# Design review: a minibinder against MPN domain-containing protein

The starting design was a 93-residue minibinder of four helices, modelled against an MPN domain-containing protein, of which the sequence here may be a single domain. All structures and outcomes below were predicted by computation, and none was checked by experiment.

Target sequence: MNMVFTPAEKRAITRAKNILAEKLSTYDVAFNSPHSVNEFLMLRLADEEREHFEVLFLNSQNQLIVCERLFSGTINAASVYPREVIKRALELNAAAMILAHNHPSGNPEPSRADINITKKIKDAASLVDIDVLDHLIIGGADHVSFAQRGLI

Starting design: SLSRAEKILIDIAIKIGDMMIEKGIKELDDVVDFAKKYAEERGLIKFLPYFVIMSYFVMQWREQGLSEEEIRKNLKILLKSLDEYLKELERNQ

Backbone model:
Amino acid sequence: MNMVFTPAEKRAITRAKNILAEKLSTYDVAFNSPHSVNEFLMLRLADEEREHFEVLFLNSQNQLIVCERLFSGTINAASVYPREVIKRALELNAAAMILAHNHPSGNPEPSRADINITKKIKDAASLVDIDVLDHLIIGGADHVSFAQRGLI
Amino acid sequence: SLSRAEKILIDIAIKIGDMMIEKGIKELDDVVDFAKKYAEERGLIKFLPYFVIMSYFVMQWREQGLSEEEIRKNLKILLKSLDEYLKELERNQ
Repeated sequence: MNMVFTPAEKRAITRAKNILAEKLSTYDVAFNSPHSVNEFLMLRLADEEREHFEVLFLNSQNQLIVCERLFSGTINAASVYPREVIKRALELNAAAMILAHNHPSGNPEPSRADINITKKIKDAASLVDIDVLDHLIIGGADHVSFAQRGLI
Repeated sequence: SLSRAEKILIDIAIKIGDMMIEKGIKELDDVVDFAKKYAEERGLIKFLPYFVIMSYFVMQWREQGLSEEEIRKNLKILLKSLDEYLKELERNQ
């Protein structure tokens, strides 16, 4: 059964589409709060069928510079390279990072490999004064924060 | 059935609707303004039409006294209808 929109609702939908089209043309994407990162990543990664490793690169005011998908496929020491993460952070003049990846299974529990690679990246970043603030694992509609679990 | 992303979108729409009720927002233009601010602050502007319409209906259904279960059932239908309407708008441009 399909719902029918009133004229007022149709105008609101059109207004929302126009705002969206304007924003896409200016590339004006900003995080104003760190607590919103979970919703962003969950909507971005929840339906992905492969593992993807992404990094939110942040400036000194913890505002998003860019979210980049750096690696795809099973996430482990053979597939995630700390030097490539740090290289990209330096190219972007990032002061901080939030790491993210998804488990297509829907289970967001960290593996030992997830813990180990997070430590390697954090140690490497700290040597060049870049903070790793968290690692978020997305498992469908659930997530785990390393920071909340005391793993970072 | 709903994809994982669609379930998340419904959860967010309920949250936005409840926030607007708490702030006394009632008019559709004010709903658009609030949802825009919410989406911009969170990098979710691509979902703005969904936030606007779905949260507006949550507000109305809360006022009508519908249960949480019925609101979620109606949001599933609304989401599909909005998807179809947005696709029709794109085809007619």

The binder sat across two helical stretches of the target. Binder helices 2, 3 and 4 gathered around the first, from target A8 to L20: binder L28, V32, L48, P49, I53, L82 and Y85 supplied packing, while binder D29 and D33 formed salt bridges with target R15. Binder helices 3 and 4 also met the target's N-terminal tail at M3 and F5.

The second stretch, carrying target E39, F40, M42 and L43, faced binder helix 1, the end of helix 2 and the central loop, which ran from binder L44 to F47. Beyond it, the binder's N-terminus hydrogen-bonded to target D47.

## The central loop and the helical faces

Trial 1, F47M+L82W, was predicted to bind far worse than the start, which remained the working design. Binder F47 had rested on target L43, and L82 in helix 4 on target F5 and I13. The variant could not be placed reliably on the target. Losing the loop's aromatic ring or crowding helix 4 with tryptophan may have been responsible, but the trial did not separate the two.

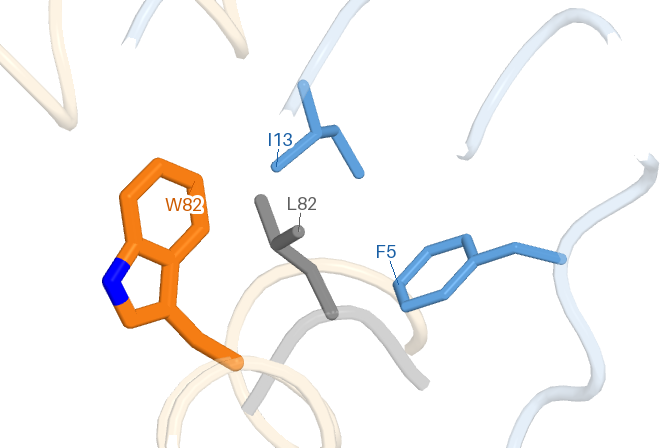
L82W beside target F5 and I13, with the old side chain in gray, the new one in orange and target residues in blue. Throughout, dashed lines are the polar contacts of just the one model drawn; the text follows the consensus of the predictions, so the two can differ.

Trial 2 made F47Y alone, which was superior by the score and became the working design. Tyrosine lay against target L43 just as phenylalanine had. Its hydroxyl may have suited a partly exposed loop position while the ring preserved the packing, but no new contact explained the gain.

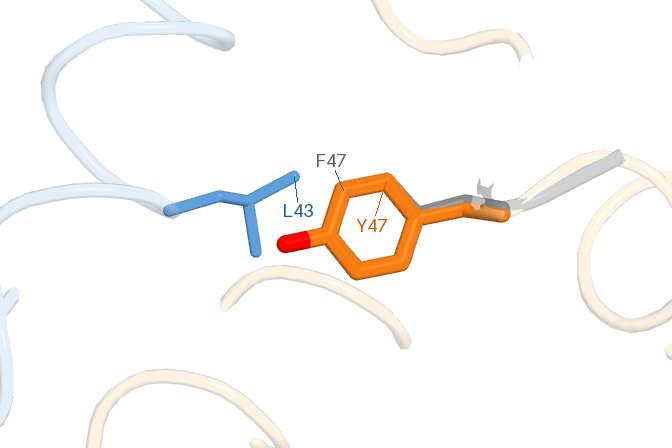
F47Y in the binder loop, next to target L43.

In trial 3, L28N+K46R was inferior by the score and was dropped. L28 in binder helix 2 had covered target A8, E9 and A12, whereas asparagine only grazed A8. At binder loop position 46, lysine and arginine alike hardly reached target L20. The likelier cause was therefore the loss of a nonpolar partner for the target's alanines, although neither mutation was tried alone.

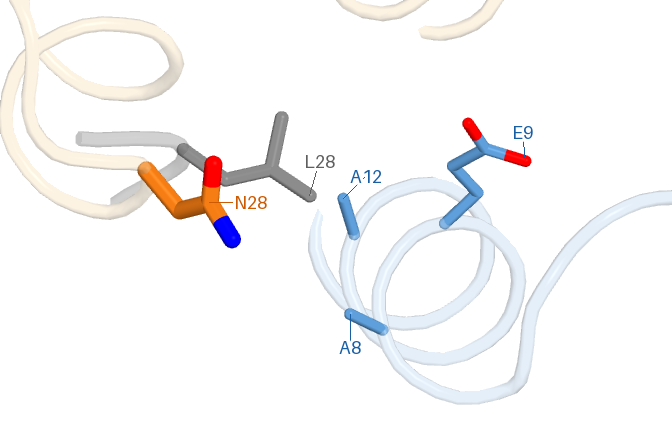
L28N with target A8, E9 and A12.

Trial 4 introduced L9F+Y85V and was predicted to bind much worse, so neither mutation was kept. Binder position 9, in helix 1, touched target L43 with either side chain. In helix 4, Y85 had spanned target F5, K10 and I13, but the shorter valine reached only F5. Binder L44 also lost target L43. Both reduced coverage at 85 and crowding at 9 were plausible contributors.

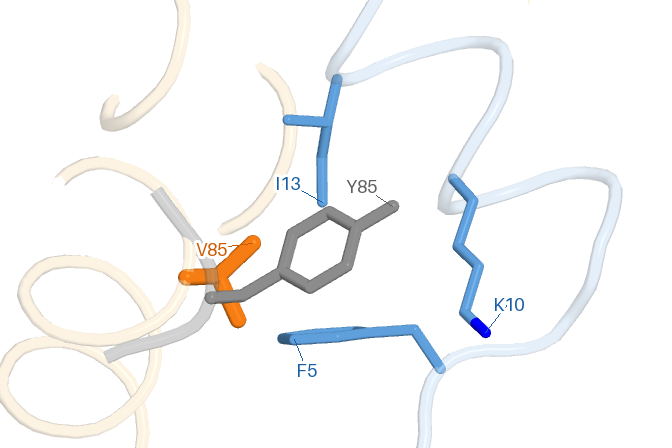
Y85V with target F5, K10 and I13.

Trial 5, R4F+K46E, was predicted to bind better, and both mutations entered the working design. At the start of binder helix 1, phenylalanine kept arginine's packing against target A46 and G140 and the backbone hydrogen bond to target D47. It gave up a hydrogen bond to the backbone of target P104 and added contact with target A141. Binder E46 remained at the fringe of target L20. Elsewhere, binder S81 and E84 picked up target N2, while binder S3 lost its bond to D47. A ring plausibly suited this patch of small target residues, but its share of the gain was not isolated.

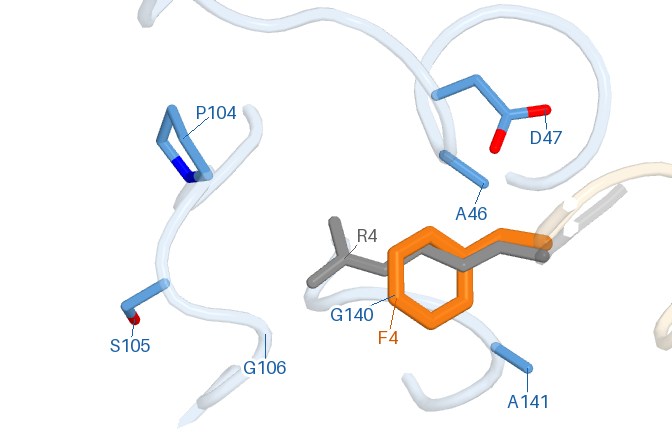
R4F among target A46, D47, P104, G140 and A141.

With E41F+Y56G, trial 6 was far inferior by the score and was discarded. Binder E41 in helix 2 had only skimmed target A30, F31 and S36, as Y56 in helix 3 had target E9. Such light contacts did not explain why the variant lacked a dependable binding geometry. Glycine may have destabilized helix 3, since it adds backbone flexibility and leaves no side chain to support the fold.

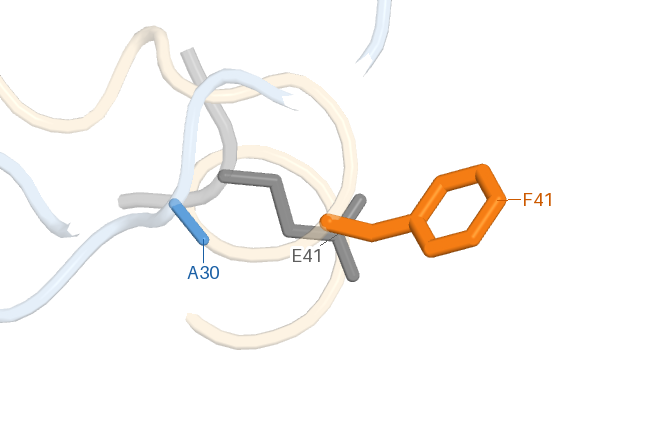
E41F near target A30.

## In and around the central loop

Trial 7 tested L48E, which was predicted to bind far worse and was not retained. At the start of binder helix 3, leucine had nestled against target A16 and I19. With glutamate, no convincing arrangement of the complex emerged. The probable reason was the cost of pulling a charged group out of water onto a nonpolar surface.

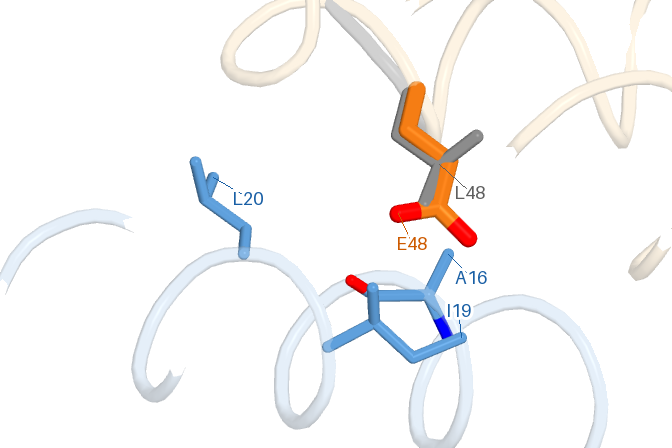
L48E laid onto the earlier design's pose, with target A16, I19 and L20.

Trial 8, I45E, was inferior by the score, and isoleucine stayed. This binder loop residue exchanged packing against target K23 for target Y27, and made no salt bridge with the lysine. Binder L28 moved from target A8 and E9 to R15 and A16, and binder D29 lost its backbone bond to target R15, although binder S3 regained target D47. These distant changes suggested that the mutation had shifted the binder's seating.

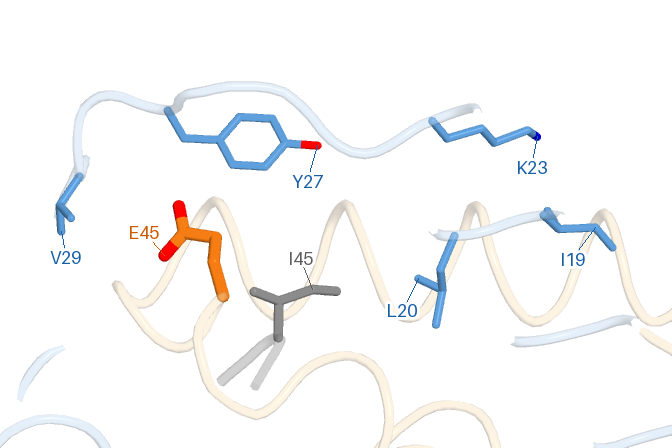
I45E with target I19, L20, K23, Y27 and V29.

For trial 9, L44Y+W61Y, the prediction was much worse binding, and the pair was set aside. Binder Y44 kept leucine's contacts with target E39 and F40, adding a hydrogen bond to E39 and packing against target L43. Binder Y61, however, lost the hold that tryptophan had on target M3. Binder I8, Y38 and I45 also lost their respective interactions with target A141, E39 and K23. The local gains were apparently outweighed by disruption elsewhere, which either mutation could have caused.

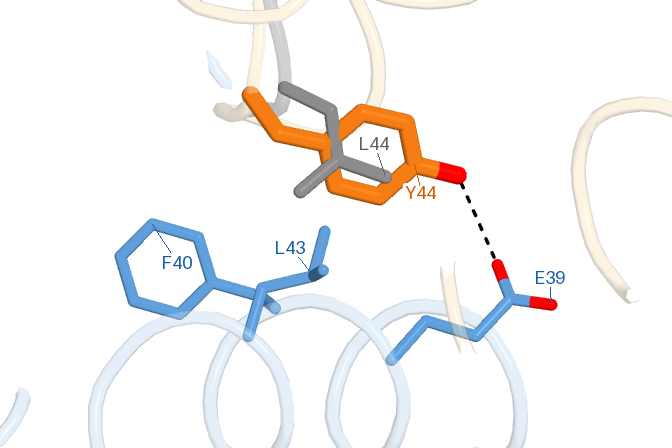
L44Y with target E39, F40 and L43.

Trial 10 combined F4N+I8F and was far inferior by the score, leaving the working design unchanged. In binder helix 1, F4 had covered target A46, G140 and A141, and I8 had fitted against target M42, L43 and A141. The variant's position was too uncertain to assign contacts. Asparagine may have offered too little packing surface, or the ring at 8 may have been too bulky.

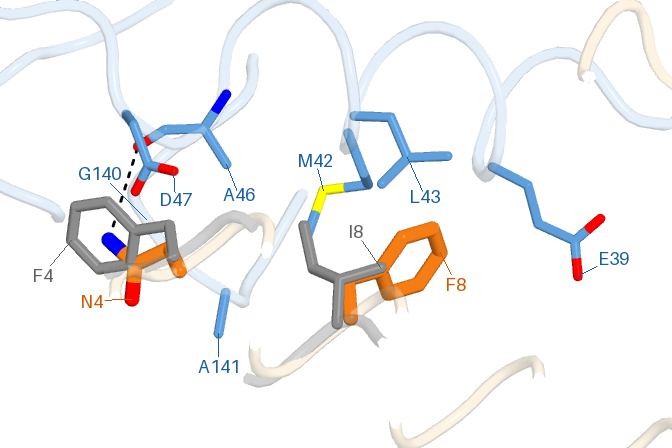
F4N+I8F with target M42, L43, A46, D47, G140 and A141.

Y47I, in trial 11, was predicted to bind far worse and was rejected. Binder Y47 had leaned on target L43, but the isoleucine variant found no trustworthy placement. Hydrophobicity alone was evidently insufficient. Phenylalanine and tyrosine both supported the interface, whereas the isoleucine and earlier methionine variants did not, suggesting that this loop position needed a flat aromatic ring.

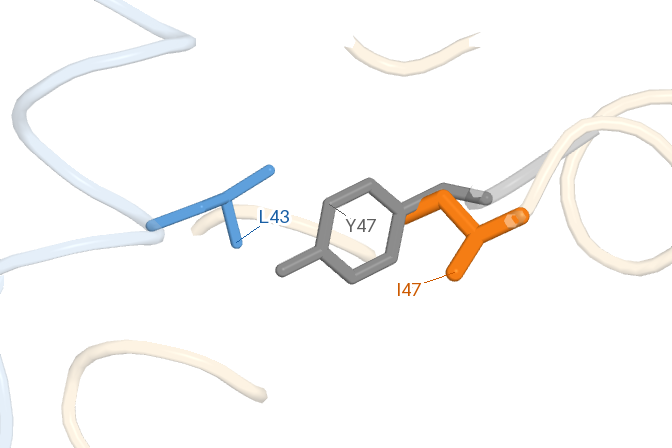
Y47I laid onto the earlier design's pose, beside target L43.

## The target's N-terminal tail and the helical surfaces beyond

Trial 12, L82F, came out about level by the score and was not adopted. In binder helix 4, phenylalanine met the same target residues as leucine, F5 and I13. Binder P49, I53 and I77 gained target K17, F5 and M1 respectively, while binder S81 and E84 lost target N2 and binder L86 lost K17. The site seemed to accommodate a modestly larger side chain by redistributing contacts, with no net benefit.

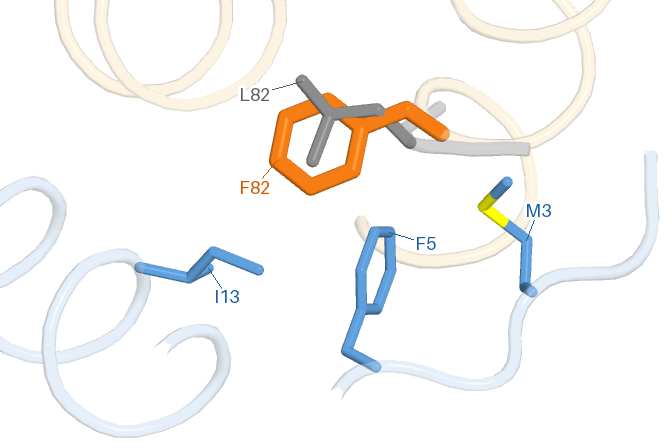
L82F with target M3, F5 and I13.

Trial 13 made L44I+E46Q, which was far inferior by the score and went no further. Binder L44 had lain against target E39 and F40, while binder E46 had only brushed target L20. No reliable complex was obtained for the variant. Isoleucine branches closer to the backbone than leucine and might have distorted the loop, though an effect of removing the charge at 46 could not be excluded.

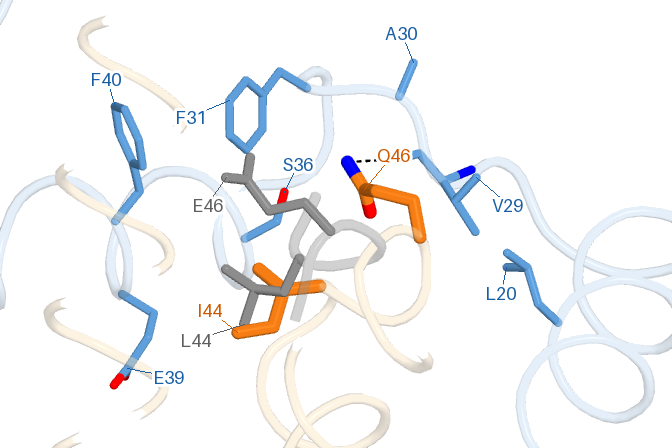
L44I+E46Q with target L20, S36, E39 and F40.

In trial 14, E40R+F57R was predicted to bind better, and both mutations were carried forward. In binder helix 2, E40 had formed a salt bridge with target K23, whereas R40 packed and paired with target D28. In helix 3, F57 had rested on target M3 and E9, whereas R57 formed a salt bridge with E9 and a hydrogen bond to the backbone of target V4.

The close approach of like charges between binder K36 and target K23 also disappeared. Binder I45 moved from target K23 to L24, and binder I53 and N74 gained target F5 and M3 respectively. Both arginines appeared to complement acidic target residues, although neither could be credited separately.

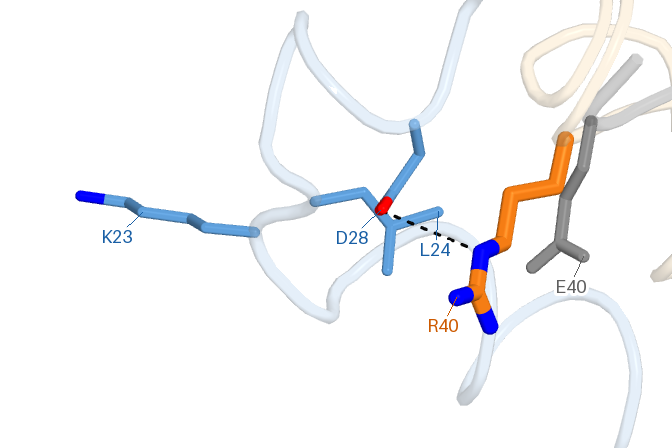
E40R with target K23, L24 and D28.

Trial 15, S3T+S81D, was predicted to bind about equally well, and both serines stayed. Binder T3 lost serine's hydrogen bond to target D47, while neighbouring F4 gained packing there. In helix 4, binder D81 reproduced serine's contacts with target N2 and M3, including the hydrogen bond to the M3 backbone. Either small polar side chain seemed able to serve that role.

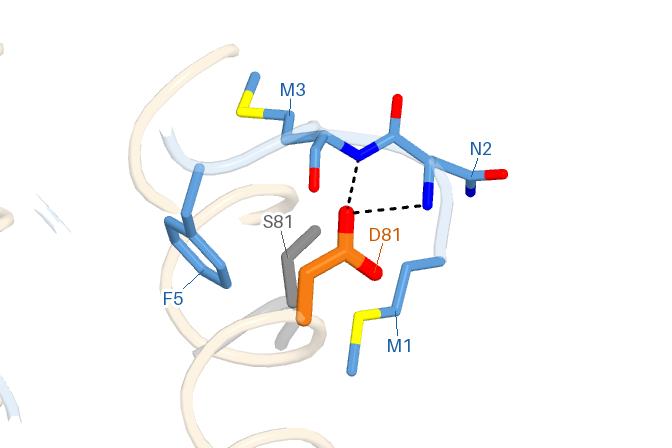
S81D beside target M1, N2, M3 and F5.

Trial 16 paired L48E+E90Q and was far inferior by the score, so it was abandoned. Binder E48 retained target A16 but lost I19, and binder Q90, in helix 4, lost glutamate's glancing contact with target K17. Binder R42 gained a salt bridge with target E39 and binder L44 reached target L43, while binder D29 lost its backbone bond to target R15. Because L48E alone had been so damaging in trial 7, it was the likely cause here too.

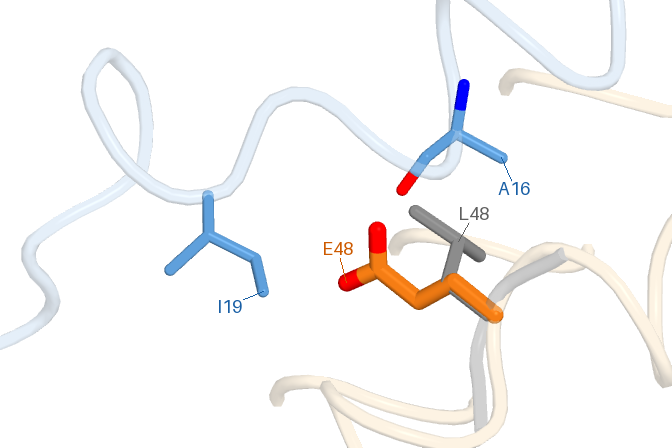
L48E with target A16 and I19.

In trial 17, I8V+I53V left predicted binding essentially unchanged and was not taken up. Binder V8 still reached target M42, L43 and A141, while V53 in helix 3 kept target F5 and I13 but lost E9. Binder I12 gained target L43, and binder F4 lost target A141. The slightly smaller side chains were probably tolerated because most of the nonpolar packing survived.

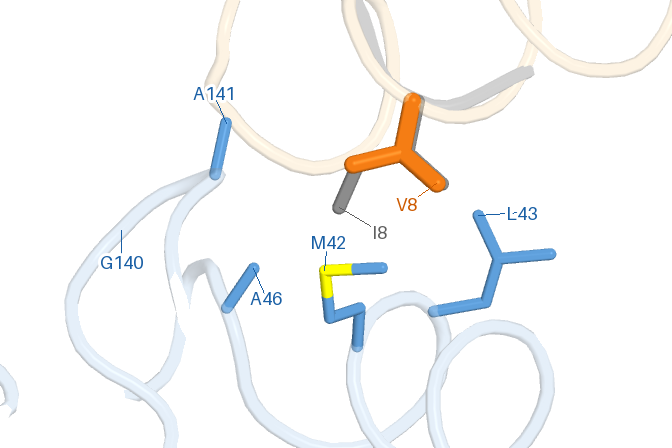
I8V with target M42, L43, A46, G140 and A141.

## The whole interface

The best design overall was the one from trial 14, carrying R4F+E40R+K46E+F47Y+F57R. It was predicted to bind far better than the start, and its interface was modelled with confidence.

Final design: SLSFAEKILIDIAIKIGDMMIEKGIKELDDVVDFAKKYARERGLIEYLPYFVIMSYRVMQWREQGLSEEEIRKNLKILLKSLDEYLKELERNQ

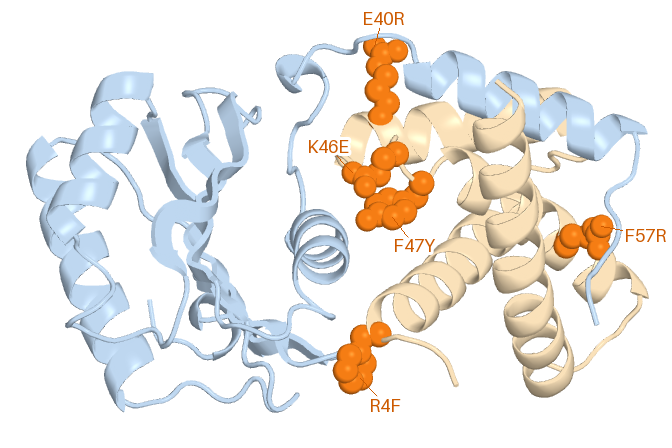
The final complex, with the target in pale blue, the binder in pale orange and the side chains that differ from the start as orange spheres.

The predictions favored nonpolar coverage of both target helices. Single mutations gave the clearest evidence: leucine at binder 48 against target A16 and I19, an aromatic ring at binder 47 against target L43, preferably tyrosine, and isoleucine rather than glutamate at binder 45. Paired mutations suggested, less firmly, keeping binder F4 over target A46, G140 and A141, binder L28 over target A8 and A12, binder L44 against target E39 and F40, binder W61 on target M3, and binder Y85 across target F5, K10 and I13.

Around that packing, the favored design matched the target's charges. Binder R40 and R57 paired with target D28 and E9, alongside the unvaried bridges from binder D29 and D33 to target R15 and from binder K15 to target E39. The binder tolerated valine at 8 and 53, phenylalanine at 82, and threonine at 3 with aspartate at 81, without predicted gain.

The predictions argued against glutamate at binder 45 or 48 and an aliphatic residue at 47. With the uncertainty of paired mutations, they also disfavored glycine at binder 56, replacements for L44, small side chains at 85, and bulky substitutions such as phenylalanine at 8 or tryptophan at 82.